The target was a DUF3303 domain-containing protein from a Gemmatimonadota bacterium.

Target sequence: MVTNVISFDISKPYAYWKSAFDKASGFLADAGFELIYVGHTVTDESKCILIIRTPTVEALEAFMGQEALQPVMIESGHILESTKTVSCAG

Starting nanobody, numbered sequentially rather than by an antibody scheme: QVQLVESGGGLVQPGGSLRLSCAASGFDIDKALMNWYRQVPGQGLEWVTSIMGEEFETYADSVKGRFTVSRDNPKSTVSLQMNSLKPEDTGVYYCMALELTGNFPEHWGQGTQVTVSS

Modelled complex:
């Protein structure tokens, strides 16, 4: 298992983005993913943080690379080019 | 067995309306991203709209304000209401499902023809 720390900016209110995330997040367990944390920085609600454990880095990349998800991610406010991922052992 | 069946296509005059339906079987549409795509003559496949859950919808700029996607989970159907149709909307409309489980399988219908002609 790999722990992935994912940060990105959002162009819409956090509650709006979170509503979209919650509709999609139910499948994480079926994909072998574990949601550890979802939220934003204390000082800036437009700075989102996700911490997700995945079997491999490639599994996360395959999920994040689904082209069909891009319109939904953009509509949720996820600024795709702002996404940074740090994959951690253990 | 997974199946998507589109219906409701036809010939309509510019400014007219059509309602497309996509009947899904063999998977849970509540656990899928449901999509409409269209194949316009002489062009590639174009994304039209997506719906996830009951209320999260997004549209291509070219159809925003004219098209409305909706779903009926008990009936396992997705609908596309197309208003103010233009000749540029002519094409074969495909329903596509991306299951949000396992390896993210994609399922495609056979398509339904929409023709907007004066």
């Amino acid at each position: 298992m790999v722990t992935n720390v994912i940060s990105f900016d959002i162009s819409k209110p956090y509650a709006y983005w979170k509503s979209a995330f919650d509709k999609a997040s139910g499948f994480l367990a079926d994909a072998g993913f574990e949601l550890i944390y979802v939220g934003h920085t204390v000082t800036d609600e437009s700075k989102c943080i996700l911490i997700i454990r995945t079997p491999t880095v490639e599994a996360l990349e395959a999920f994040m690379g689904q082209e069909a998800l891009q319109p939904v991610m953009i509509e949720s406010g996820h600024i795709l080019e702002s996404t940074k991922t740090v994959s951690c052992a253990g | 067995q997974v199946q998507l069946v589109e219906s409701g296509g036809g010939l309509v005059q510019p400014g007219g309306s059509l309602r497309l339906s996509c009947a899904a079987s063999g998977f849970d549409i509540d656990k899928a991203l449901m999509n409409w795509y269209r194949q316009v003559p002489g062009q590639g496949l174009e994304w039209v709209t997506s719906i996830m859950g009951e209320e999260f919808e997004t549209y291509a700029d070219s159809v925003k304000g004219r098209f409305t996607v909706s779903r009926d989970n008990p009936k396992s159907t997705v609908s596309l209401q197309m208003n103010s149709l233009k000749p540029e909307d002519t094409g074969v409309y495909y329903c596509m499902a991306l299951e949000l489980t396992g390896n993210f399988p994609e399922h495609w219908g056979q398509g339904t023809q929409v023709t907007v002609s004066s």

Every verdict on binding came from a predicted interface, so structures and outcomes alike were computed, not measured.

The first variant changed the binder's serine 50 to valine and glycine 53 to glutamate, both in CDR2. Predicted affinity fell far below that of the parent, the best design so far. Val50 and Glu53 turned glancing contacts with target Val72 and Lys23 into packing, but binder Leu33, Thr58 and Phe104 lost target Ala68, Val72 and Gln66, respectively. The added bulk may have unseated the binder.

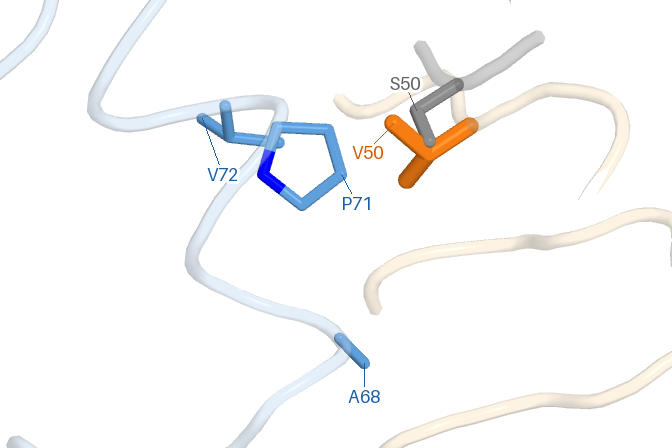
Serine 50 to valine, with the old side chain gray, the new one orange, and target Ala68, Pro71 and Val72 blue. The close-ups each come from a single predicted structure, whose polar contacts are dashed; only those that persist from model to model count as bonds in the text.

Changing phenylalanine 56 to alanine in CDR2 and leucine 100 to valine in CDR3 gave a binder predicted to be on par with the parent. Phe56 had covered target Tyr16, Ala20, Val72, Glu75 and Ser76, whereas Ala56 met Lys23 and Ala24. Val100 kept target Phe27 and added Asp30. The ring seemed dispensable in this pairing, but neither replacement was kept.

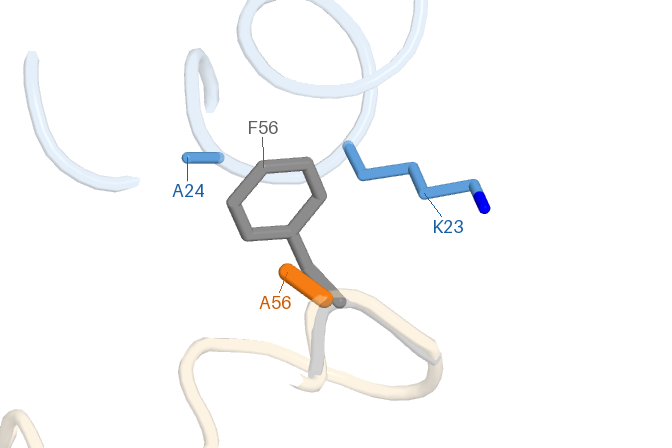
Phenylalanine 56 to alanine by target Lys23 and Ala24, with the parent laid onto the new pose.

Leucine 33 to isoleucine in CDR1, with phenylalanine 56 to valine, was predicted to strongly disfavor complex formation. Leu33 had rested against target Ala68, Leu69 and Val72, but the variant could not be placed reliably, leaving no new contacts to inspect. Both new side chains branch close to the backbone, which may have fitted poorly.

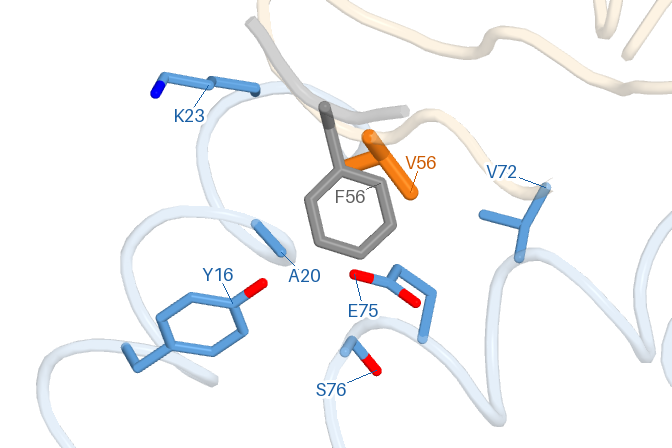
Phenylalanine 56 to valine, with target Tyr16, Ala20, Lys23, Val72, Glu75 and Ser76.

The variant with serine 50 to threonine and threonine 58 to serine might well bind far less tightly than the parent, according to the prediction. It too lacked a dependable pose. Thr58 had lain against target Pro71, Val72 and Glu75, so losing its methyl group could have mattered, as could adding one at binder position 50.

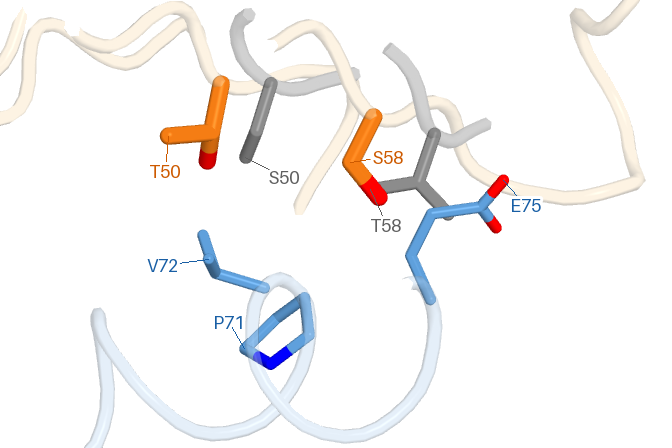
Threonine 58 to serine and serine 50 to threonine, with target Pro71, Val72 and Glu75.

Serine 50 to threonine, threonine 58 to proline and leucine 100 to arginine, modelled together with the target, made a seemingly weaker binder. Arg100 kept target Phe27 and formed a salt bridge with Asp30, while Thr50 settled against target Val72. However, Pro58 held only target Glu75, and binder Leu33 and Leu98 lost target Ala68 and Leu69, respectively. Charge pairing apparently did not repay the lost hydrophobic packing.

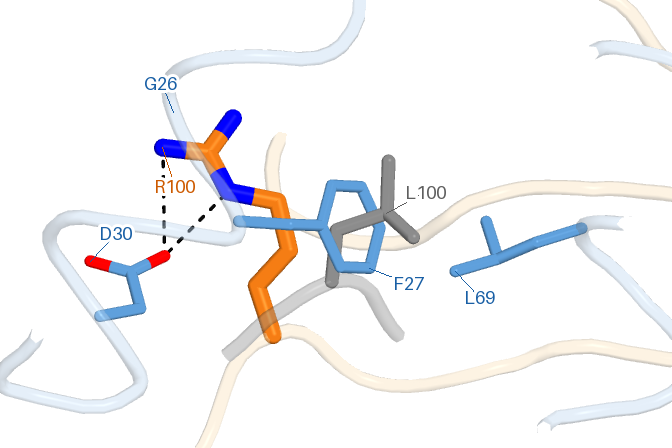
Leucine 100 to arginine, with target Gly26, Phe27, Asp30 and Leu69.

Set against the parent, still the starting design, the variant with glutamate 57 to tryptophan and glycine 102 to threonine was computed to be an equivalent binder. Trp57 only grazed target Glu75, as the glutamate had. Thr102 turned a faint contact with target Asp30 into hydrogen bonds to its backbone, perhaps merely replacing bonds to water. Neither was kept.

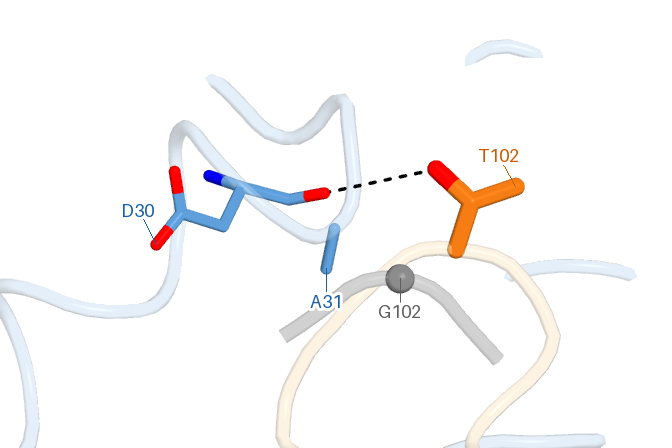
Glycine 102 to threonine, with target Asp30 and Ala31.

With asparagine 103 to alanine and glutamate 106 to glutamine in CDR3, predicted affinity improved, and this variant became the parent. Position 103 had no lasting target contact before or after, and Gln106 gained only a light touch on target Gln66. The contacts did not explain the gain; loop shape or the removed negative charge might have contributed.

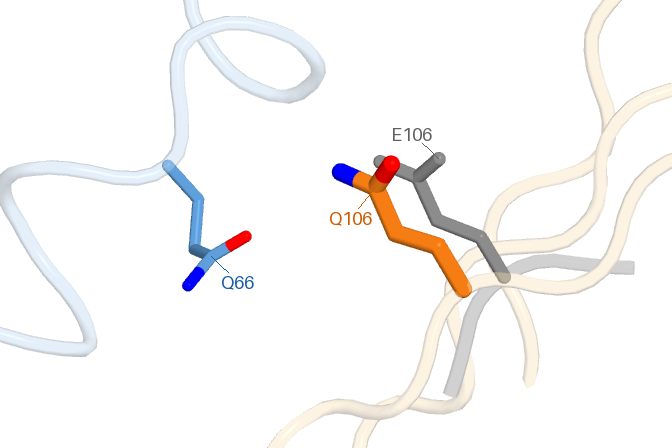
Glutamate 106 to glutamine, with target Gln66.

Changing leucine 98 to phenylalanine and phenylalanine 104 to tryptophan, also in CDR3, gave a binder predicted to be looser than the parent. Phe98 added target Ala68, and Trp104 gained target Phe27 and Phe33 while leaving Gln66. Meanwhile, binder Leu33 lost Ala68 and binder Glu55 lost its salt bridge to target Lys23. The larger rings possibly gained their contacts at the expense of the other loops.

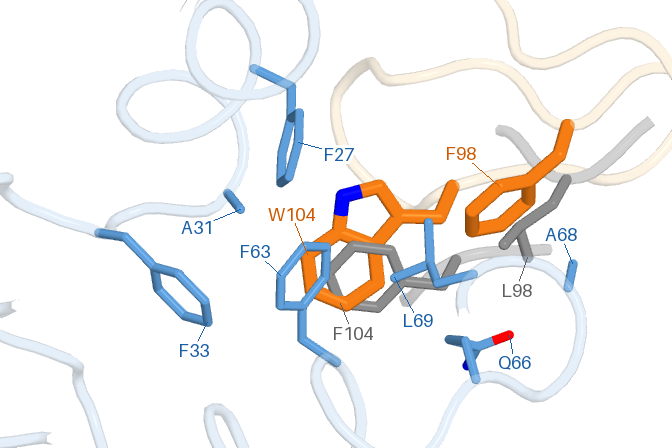
Phenylalanine 104 to tryptophan and leucine 98 to phenylalanine, with target residues including Phe27, Phe63, Gln66 and Leu69.

Leucine 33 to tyrosine, phenylalanine 104 to leucine and glutamine 106 to glutamate were together predicted to strongly disfavor complex formation. No trustworthy pose emerged. Tyrosine may have been too large or polar for Leu33's place against target Ala68 and Leu69, but the variant also removed a ring from beside target Phe63 and restored a negative charge.

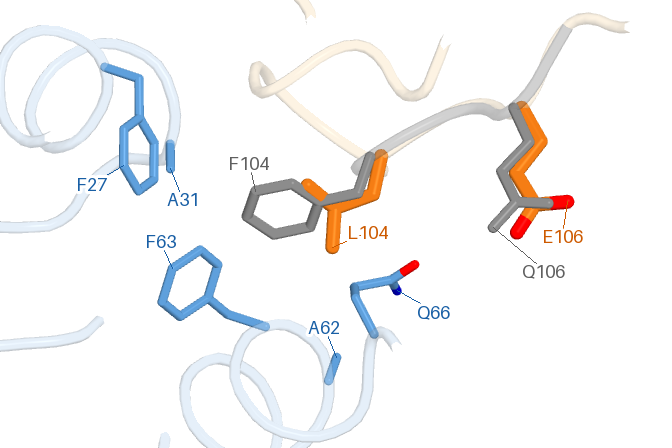
Phenylalanine 104 to leucine and glutamine 106 to glutamate, laid onto the parent's pose near target Phe27, Phe63 and Gln66.

The variant with glutamate 55 to aspartate and leucine 100 to phenylalanine might well bind more tightly than the parent, by the prediction, and it was carried forward. The shorter Asp55 preserved the salt bridge to target Lys23, and Phe100 stayed on target Phe27. Binder Lys31 also reached Phe27, and binder Phe56 added target Tyr16 and Lys23. Aromatic pairing or a closer approach of CDR2 could have helped.

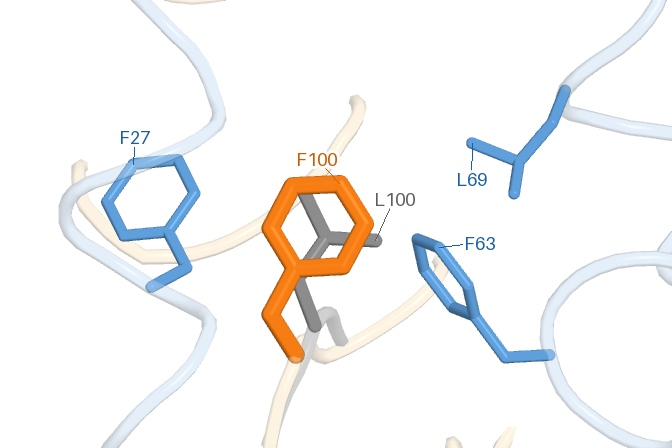
Leucine 100 to phenylalanine, with target Phe27, Phe63 and Leu69.

Modelled in complex, the variant with lysine 31 to asparagine, threonine 58 to isoleucine and phenylalanine 100 to tryptophan was seemingly a much weaker binder. In CDR1, Lys31 had leaned on target Phe27 and paired with Asp30, whereas the short, neutral Asn31 only brushed them. Ile58 lost target Pro71, and binder Asp55 lost its salt bridge. Trp100 reached target Phe63, apparently too little compensation.

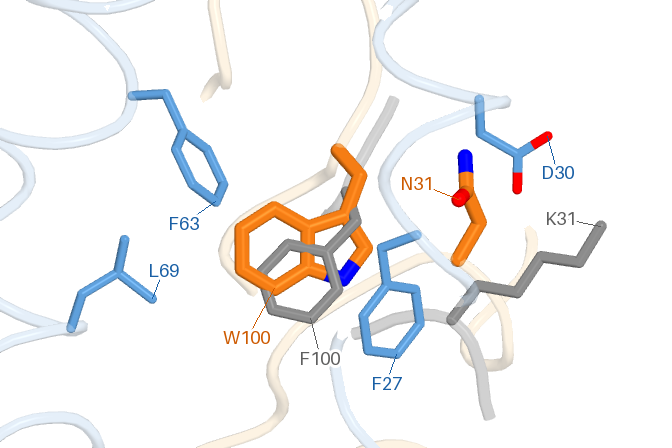
Phenylalanine 100 to tryptophan and lysine 31 to asparagine, with target Phe27, Asp30, Phe63 and Leu69.

Set against the parent, the variant with phenylalanine 56 to leucine, phenylalanine 100 to asparagine and phenylalanine 104 to methionine was a stronger predicted binder, and became the new parent. Leu56 kept only target Ala20 and Lys23. Asn100 lay against target Phe27 and Ala31 and hydrogen-bonded to the Phe27 backbone, which a phenylalanine side chain cannot do. Met104 held target Phe63, trading Ala31 and Phe33 for Gln66. Binder Leu33 and Met52 also reached Phe27, so shedding three rings may have let the loops settle around it, although binder Asp55 lost its salt bridge.

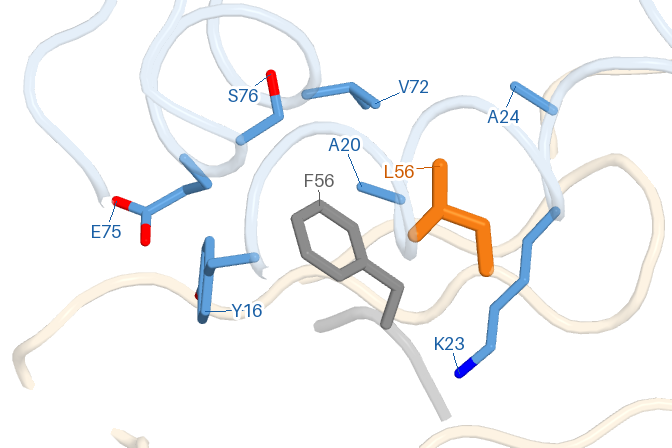
Phenylalanine 56 to leucine, with target residues including Tyr16, Ala20, Lys23 and Val72.

With alanine 32 to valine, serine 50 to arginine and leucine 56 to arginine, predicted affinity declined steeply from the parent's. The complex could not be modelled with confidence. Ser50 had sat beside hydrophobic target Val72, and Leu56 against target Ala20 and Lys23, so long, positively charged side chains plausibly suited neither place. Ala32 had only skimmed target Phe27.

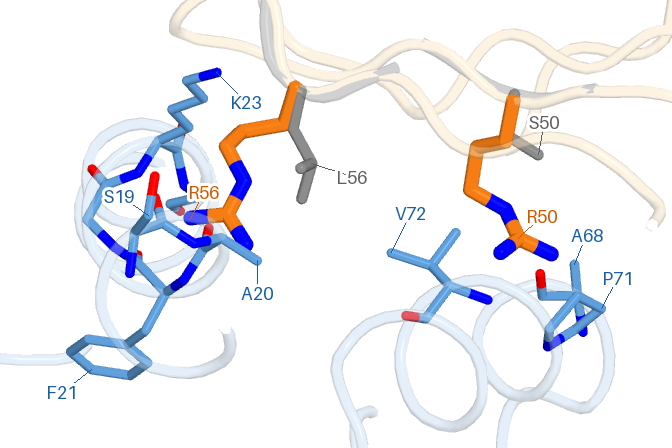
Leucine 56 to arginine and serine 50 to arginine, laid onto the parent's pose near target Ala20, Lys23, Pro71 and Val72.

Changing lysine 31 to arginine, methionine 52 to valine and methionine 104 to isoleucine gave a binder expected to be far looser than the parent. Arg31 turned packing against target Asp30 into a salt bridge, and Val52 retained target Phe27 and Val72. But Ile104 let go of target Phe63 and Gln66, binder Asn100 lost its packing on Phe27, and framework Lys64 lost its salt bridge to target Glu75. Those losses probably outweighed the gains.

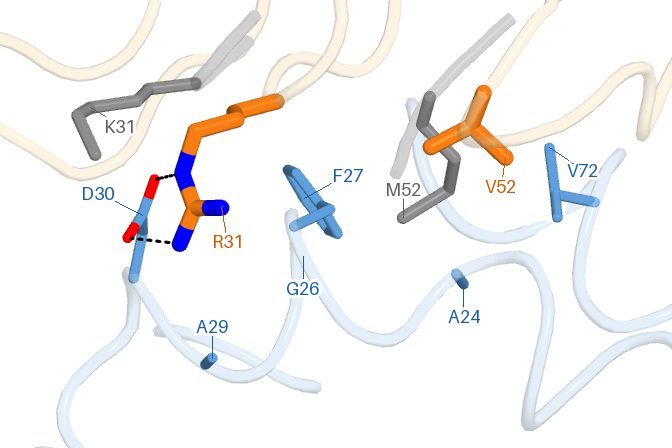
Lysine 31 to arginine and methionine 52 to valine, with target residues including Gly26, Phe27, Asp30 and Val72.

Lysine 31 to arginine, glycine 102 to proline and methionine 104 to isoleucine were computed to disfavor complex formation heavily. Arg31 again paired with target Asp30, Ile104 kept target Phe63 and Gln66, and position 102 remained without a lasting contact. These contacts offered no explanation, though proline could have restricted CDR3 where glycine had allowed it to bend.

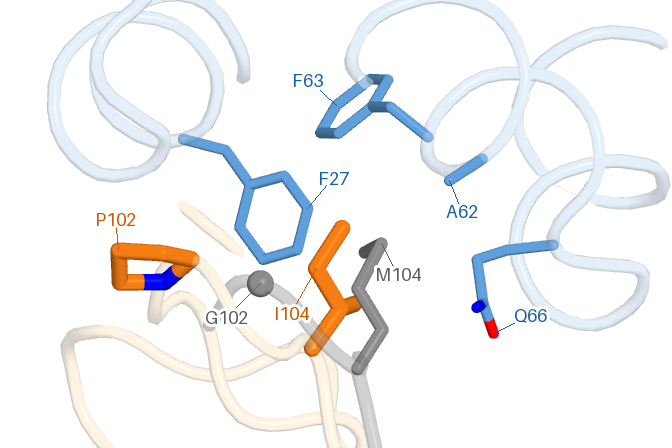
Methionine 104 to isoleucine and glycine 102 to proline, with target Phe27, Ala62, Phe63 and Gln66.

Taken alone, lysine 31 to arginine plus methionine 104 to isoleucine might well give less tight binding than the parent's, the prediction suggested. Arg31 formed its salt bridge to target Asp30, but Ile104 had no stable contact in place of methionine's. The decline was milder than in the previous two variants, implying that Val52 and Pro102 had each done further harm on this background.

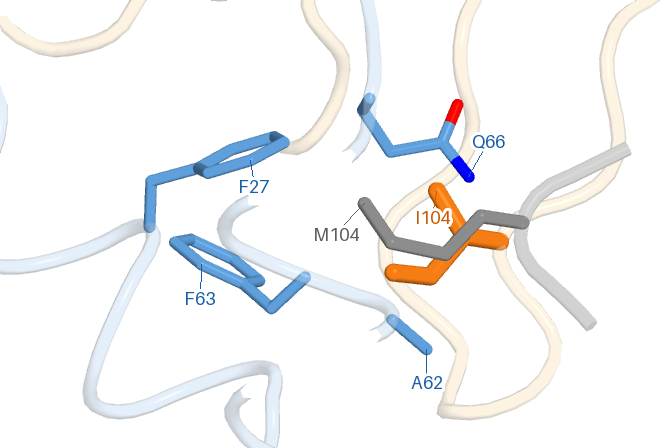
Methionine 104 to isoleucine, with target Phe27, Ala62, Phe63 and Gln66.

The best design overall was therefore the standing parent, carrying Asp55, Leu56, Asn100, Ala103, Met104 and Gln106. It was predicted to bind far better than the start, with a confidently modelled interface.

Its sequence: QVQLVESGGGLVQPGGSLRLSCAASGFDIDKALMNWYRQVPGQGLEWVTSIMGEDLETYADSVKGRFTVSRDNPKSTVSLQMNSLKPEDTGVYYCMALENTGAMPQHWGQGTQVTVSS

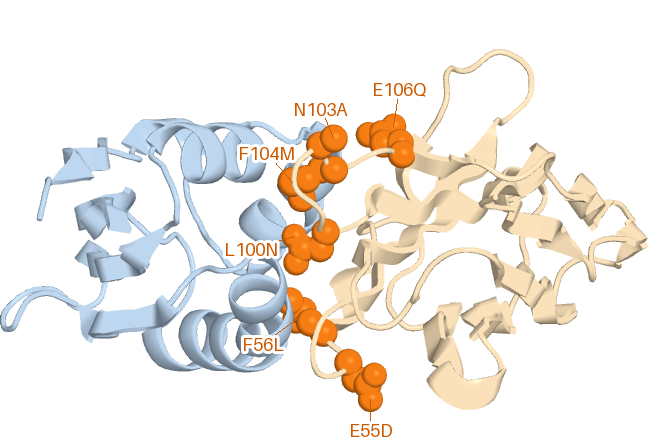
The whole final complex, with the target pale blue, the binder pale orange and side chains that differ from the start as orange spheres.

The predictions favored moderately sized hydrophobic side chains against this largely helical site. Binder Leu33 covered target Phe27, Ala68 and Leu69; Met52 met target Phe27 and Val72; Leu56 met target Ala20 and Lys23; and Met104 met target Phe63 and Gln66. Binder Trp47, Thr58 and Leu98 added packing on target Pro71, Val72 and Gln66, respectively. Among polar contacts, binder Asn100 and Glu54 hydrogen-bonded to the target backbone at Phe27 and Lys23, while binder Lys31 lay against target Asp30 and Lys64 paired with target Glu75. The favored replacements arrived in groups, so none earned sole credit.

The predictions also favored keeping the binder's small Ser50, flexible Gly102, Leu33, Met52 and Thr58. Variants with tryptophan at 100 or 104, isoleucine at 104, or arginine at 31, 50, 56 or 100 all fared worse, though always alongside other replacements. An extra salt bridge to target Asp30 never came with better predicted binding, and fit across all three loops seemed to matter more than the reach of any one side chain.